# Substitutions in a nanobody against a Pseudoalteromonas STAS/SEC14 domain-containing protein

The nanobody covered a largely helical surface of its target, a STAS/SEC14 domain-containing protein from Pseudoalteromonas, where leucines and phenylalanines lay among charged residues and adjoining loops. All structures and binding outcomes below were computed, and none came from an assay.

Target sequence: MTDKTDHTTQPFTYNINSACPSDIIAVTVKGCGQPKEVIDMYQKIQSFAQLHHKDKLLLNVVDLKLHYDGSDVLKVTKVIEQILPNFCVARVVSPADFKSDLIDLFSHNTSLKLKSFHDEHHAIEWLTAT

Starting nanobody: QVQLVESGGGLVQPGGSLRLSCVASGFTSSPDIVTIVGWFRQAPGKEREGLSRIFIDPSGMTSYSDSVKGRFTISRDNAKNTVYLQMNSLKPEDTAVYYCARDSYYLREDYVDEYWGQGTQVTVSS

This is the structural model for those sequences.
Amino acid sequence: MTDKTDHTTQPFTYNINSACPSDIIAVTVKGCGQPKEVIDMYQKIQSFAQLHHKDKLLLNVVDLKLHYDGSDVLKVTKVIEQILPNFCVARVVSPADFKSDLIDLFSHNTSLKLKSFHDEHHAIEWLTAT
Amino acid sequence: QVQLVESGGGLVQPGGSLRLSCVASGFTSSPDIVTIVGWFRQAPGKEREGLSRIFIDPSGMTSYSDSVKGRFTISRDNAKNTVYLQMNSLKPEDTAVYYCARDSYYLREDYVDEYWGQGTQVTVSS
């Protein structure tokens, strides 16, 4: 006998902000993300970046919940490396988002320059110094 | 065949303390294997939330969510393959099923092995 009382899901949404400093793309992501949705978002970011000749990404995921496990985190991170191979990616994350530790860990074992931060100021400093 | 086994849950009064244990084989770390053990909880009608985690390497780095920082302490005993969650100053809102989880990343195989425990109930009530 199963009991399903949790019907709360938020749709996956994102906004790409073109008004940022000239070499940083800012994206805010919200809701509940599945692997395909996350990958599709990064493909849109790649298209935007090629059009505007940018290679630095500030990604605010404080309000994003990833609805997939650690093996999916690894798979998604490898796809992101293929989509954005020469990017620096700074993620602004919730302190309670422990999947960010896996994402950071996986990126150290790849050519993806990705790091997570608990505040936007430090994320921008890191992107600017890279 | 290996399972994570939580223990130490139960009924406690507000302001009290409990220590949860998570026993598993394979709490190892090496240059080729990075292991992270975390504690999570889920209260009725709420999403599962992360509380604390510890890296199983010589650094022993820890992290805490804001909701438990200062009240909960994660620690480990590698000889016993056990990770602990010491919970102090317990409040009624800490009532939940508590889970431990282990993620091991095998760098050479490029593979993540993730296990969850079945959970242990903690009830904080007067």

Numbering is sequential along each chain, without an antibody scheme. Each variant was built on and compared with the baseline, the best design up to that point.

## D110W+E114H

In short, the prediction for D110W+E114H was far worse. In the binder's CDR3, D110 had formed a salt bridge with target K78, and E114 a hydrogen bond to the backbone of target G70. Both carboxylates were removed, and the variant could not be placed reliably on the target.

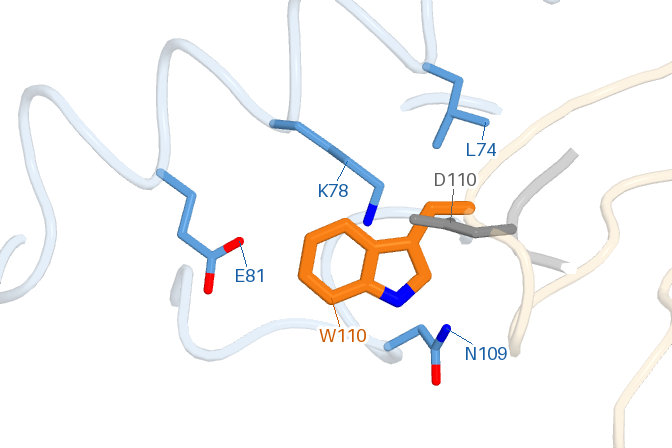
D110W overlaid on the baseline pose near target L74, K78, E81 and N109, with the old side chain gray, the new orange and target residues blue. Each close-up shows one of several predicted models, with close polar atoms joined by dashes; the discussion ignores those that don't recur across predictions.

## Y105F+E114N

Owing to Y105F+E114N, the modelled complex weakened sharply. In CDR3, phenylalanine lacked the hydroxyl of Y105, a residue that had hydrogen-bonded to target N109, while asparagine shortened the reach toward target G70. No dependable structure emerged to show which mattered.

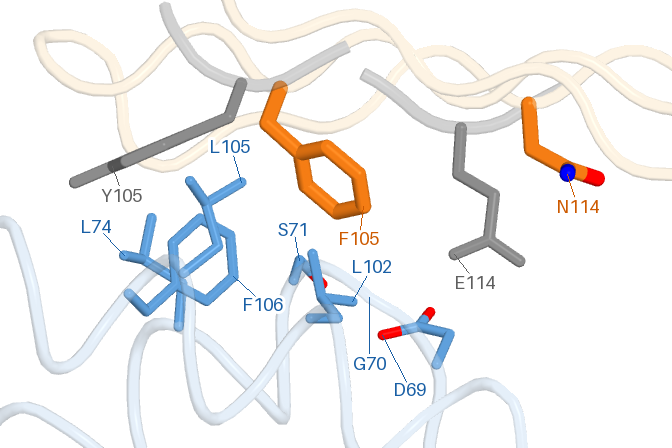
Y105F+E114N with target G70, L74, L105 and F106.

## V34I+I36L

Under V34I+I36L, predicted affinity fell steeply. In CDR1, V34 had rested against target L105, and I36 had grazed target D101 and L102. These conservative substitutions left the binding mode unresolved, suggesting that shape mattered as well as hydrophobicity.

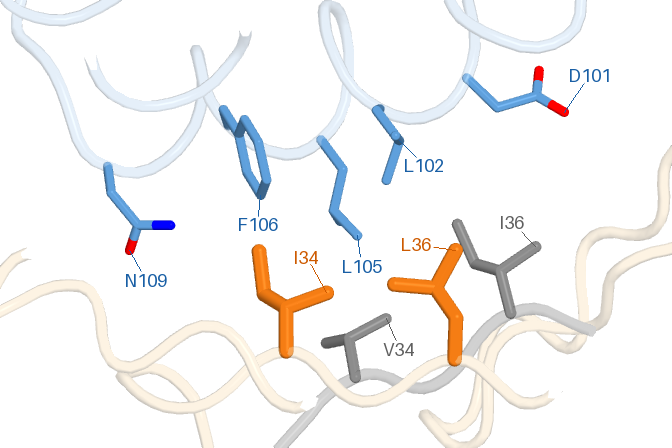
V34I+I36L with target D101, L102 and L105.

## Y105L+Y111M

The binder with Y105L+Y111M was expected to bind far less avidly than the baseline. Its Y105 had lain against target L74, L105 and F106, whereas Y111, also in CDR3, only brushed L74. Leucine may have covered that patch poorly, although the new contacts were uncertain.

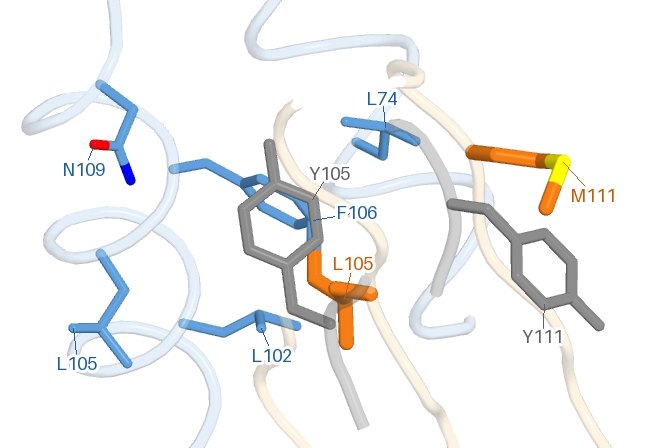
Y105L+Y111M with target L74, L105 and F106.

## D103Y+V112Q

Variant D103Y+V112Q had much lower predicted affinity than the baseline. In CDR3, D103 had contacted target L102, and V112 had fitted against target G70, L74 and F106. No reliable pose remained, perhaps because tyrosine was too bulky or glutamine too polar for this surface.

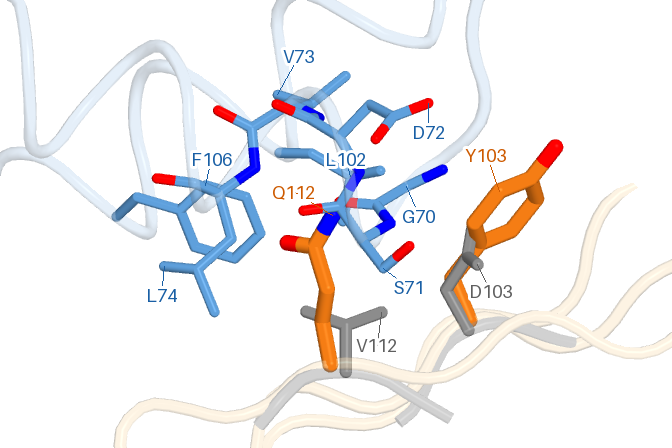
D103Y+V112Q overlaid on the baseline pose near target G70, L74, L102 and F106.

## Y106H+Y111R

The computed verdict on Y106H+Y111R was much worse. Binder Y106 had made no persistent contact, and Y111 only skimmed target L74. The contacts did not explain why this CDR3 pair left the complex poorly defined.

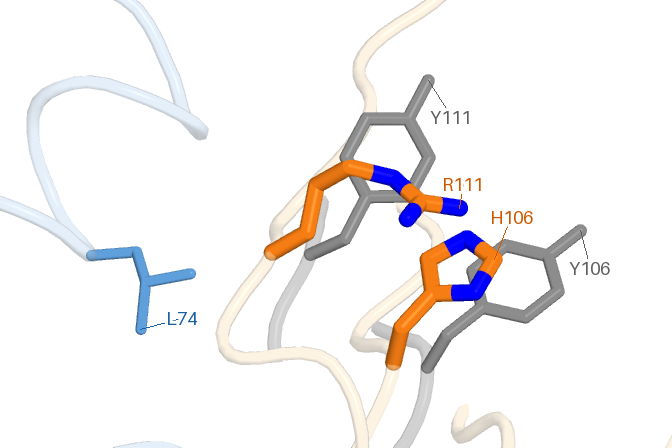
Y106H+Y111R overlaid on the baseline pose near target L74.

## D110N+E114D

With D110N+E114D, the predicted complex became far weaker. Asparagine removed the charge paired with target K78, and aspartate shortened the side chain that had reached target G70. Either could have contributed, but the variant's placement was too uncertain to tell.

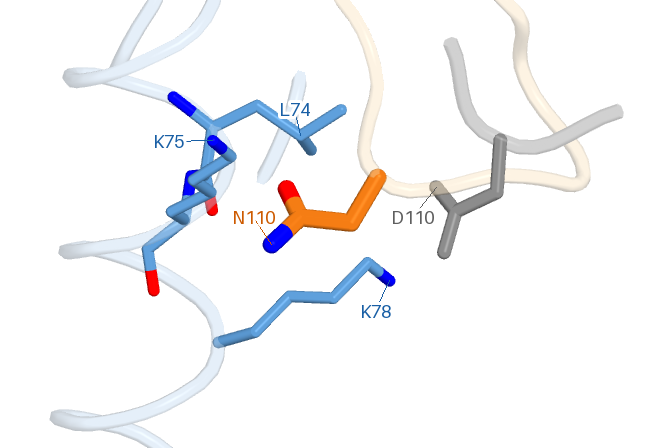
D110N overlaid on the baseline pose near target L74, K75 and K78.

## M61S+L107R

Under M61S+L107R, predicted affinity rose. Position 61 in CDR2 made no lasting contact before or after, while position 107 in CDR3 exchanged a glancing contact with target N109 for one with target L105. These marginal contacts did not account for the gain. The variant became the baseline.

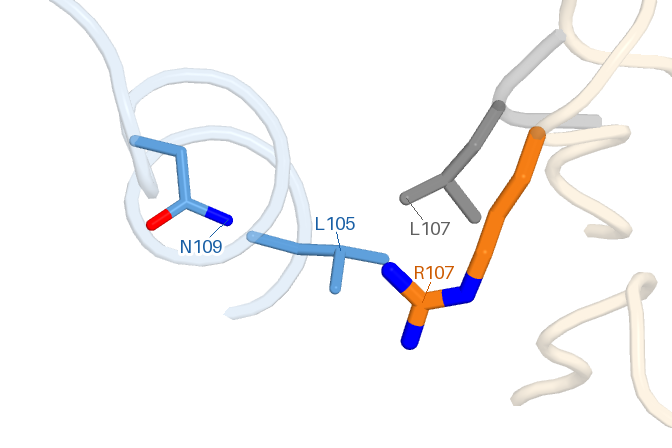
L107R with target L105 and N109.

## R53Y+Y111F

The binder carrying R53Y+Y111F was predicted to bind much less tightly than the baseline. R53 in CDR2 had lain against target F98 and formed a salt bridge with target D101, whereas binder Y111 was peripheral. Loss of the positive charge was a plausible cause, though no trustworthy pose was available to confirm it.

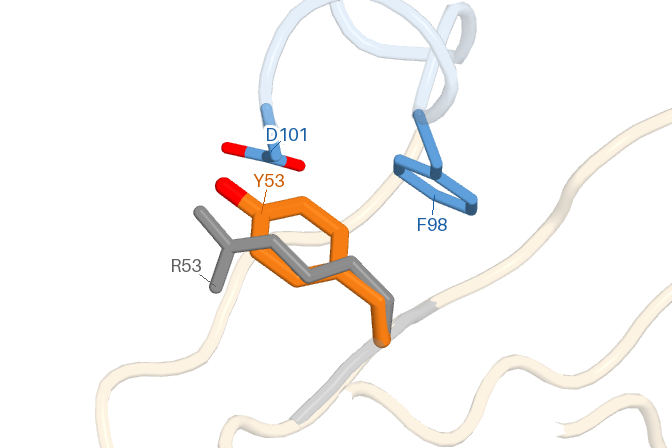
R53Y overlaid on the baseline pose near target F98 and D101.

## D103V+Y111R

Variant D103V+Y111R had far higher predicted affinity than the baseline. Binder V103 kept the contact with target L102 and added target F98, which also gained binder I36 and A101 as partners while losing R53. R111, like the tyrosine, only grazed target L74.

A small nonpolar side chain probably suited this hydrophobic patch better than aspartate or the bulky tyrosine tried earlier, although D103V was never tested alone. Both substitutions were carried forward.

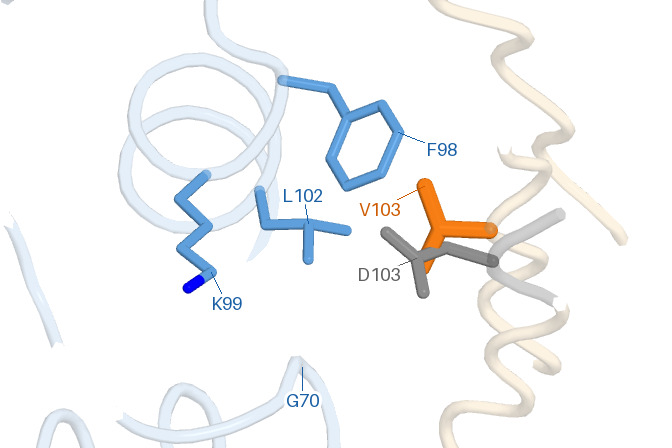
D103V with target G70, F98, K99 and L102.

## R53K+Y105H

Put briefly, R53K+Y105H was predicted to be far worse. Binder K53 kept the salt bridge to target D101 and traded packing against target A96 for a hydrogen bond to the neighbouring P95 backbone. Binder H105 retained target F106 but lost L74, as might be expected of a smaller, more polar ring.

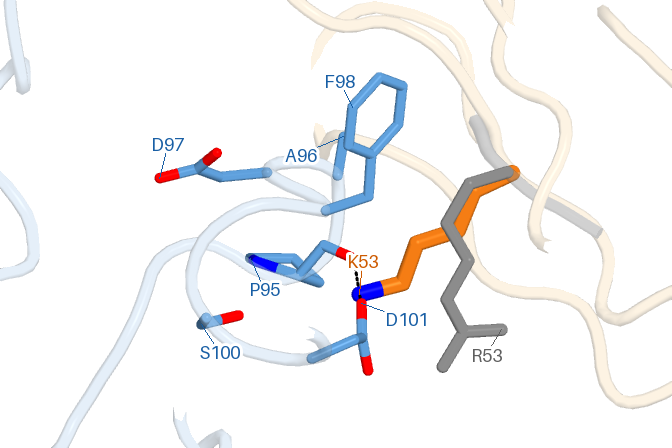
R53K with target P95, A96, S100 and D101.

## R53K+E114Q

As a result of R53K+E114Q, the modelled complex weakened greatly. Binder K53 again bonded to target D101 and P95, and its packing shifted to F98, while binder I36 gained contact with D101. Binder Q114 kept the hydrogen bond to target G70 but no longer lay against D69. Preserving the polar bonds was apparently insufficient.

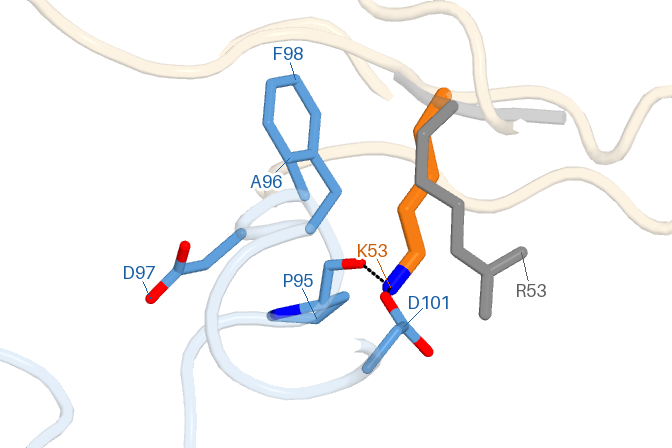
R53K with target P95, A96, F98 and D101.

## I36G+R107S

Under I36G+R107S, computed affinity dropped sharply. Glycine removed the CDR1 side chain resting on target F98 and may have loosened the loop, whereas binder R107 had only brushed target L105 and N109. The variant had no well-defined binding mode.

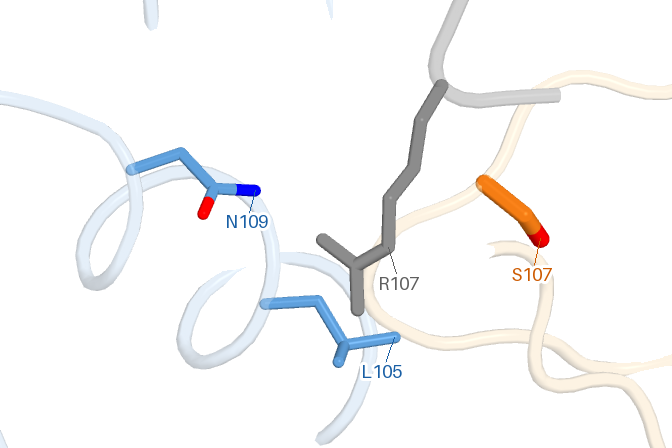
R107S overlaid on the baseline pose near target L105 and N109.

## I56L+Y106H

The binder with I56L+Y106H was expected to bind about as avidly as the baseline. Neither position 56 in CDR2 nor 106 in CDR3 touched the target consistently, before or after, and the pair was not retained. Y106H and Y111R were tolerated together here, so their earlier penalty seemed to depend on the surrounding sequence.

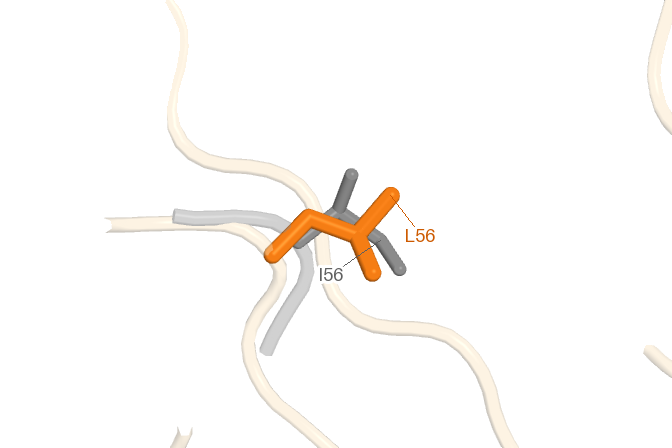
I56L, with no target residue near enough to draw.

## R107K+E114D

For R107K+E114D, predicted affinity was far below the baseline. Binder D114 kept the hydrogen bond to target G70 but brought its charge close to target D69, probably causing repulsion. Binder K107 lost the arginine's light contacts. New packing of binder R53 against target F98 and a hydrogen bond from binder S63 to the target A96 backbone did not compensate.

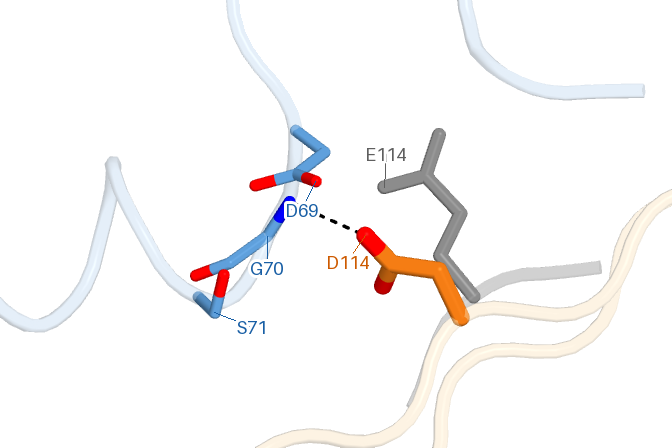
E114D with target D69, G70 and S71.

## R53Y+E114I

In sum, the prediction for R53Y+E114I was much worse. Tyrosine could not reproduce the salt bridge to target D101, and the isoleucine side chain could not hydrogen-bond to target G70. No convincing arrangement of the complex was obtained.

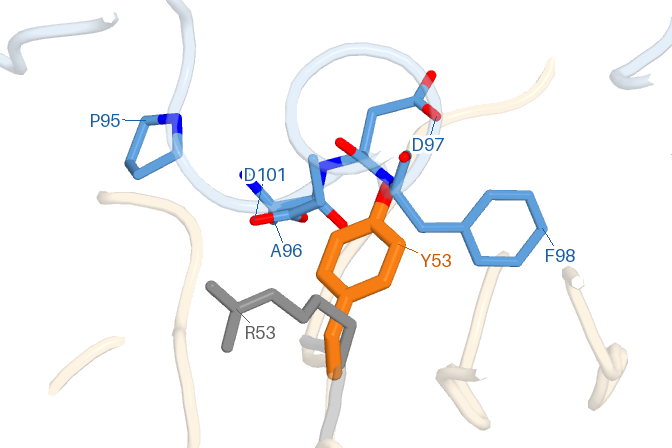
R53Y overlaid on the baseline pose near target A96, F98 and D101.

## The resulting design and its interface

The best design carried M61S+D103V+L107R+Y111R. It was predicted to bind far better than the starting nanobody, and its interface was modelled with confidence.

Final sequence: QVQLVESGGGLVQPGGSLRLSCVASGFTSSPDIVTIVGWFRQAPGKEREGLSRIFIDPSGSTSYSDSVKGRFTISRDNAKNTVYLQMNSLKPEDTAVYYCARVSYYRREDRVDEYWGQGTQVTVSS

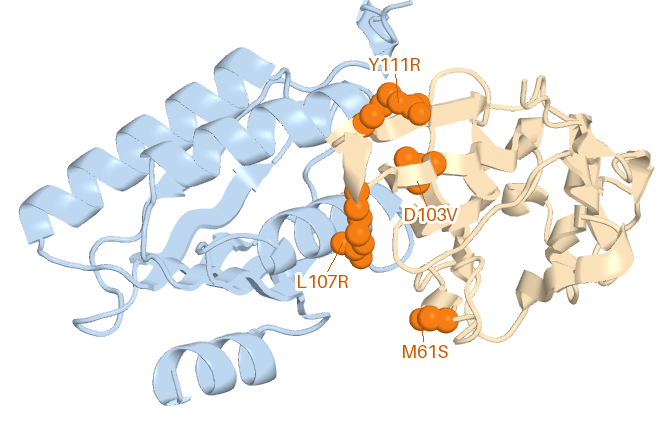
The whole final complex, with the target pale blue, the binder pale orange and side chains that differ from the start as orange spheres.

The predictions favored nonpolar coverage of the target's hydrophobic surface. Binder I36, A101, V103 and framework F40 gathered around target F98, with the compact V103 also meeting L102. The aromatic Y105 and aliphatic V112 of the binder covered target L74 and F106, and binder V34 met target L105.

Around this core, the favored binder residues were arginine at 53 for target D101, aspartate at 110 for target K78, and glutamate at 114 for the backbone of target G70. Because substitutions came in pairs, these individual preferences remain inferences. On that basis, the predictions favored avoiding charge or bulk at binder position 103, smaller side chains at 36 and 105, polarity at 112, and any shortening or neutralizing of the charged anchors, even by conservative replacements.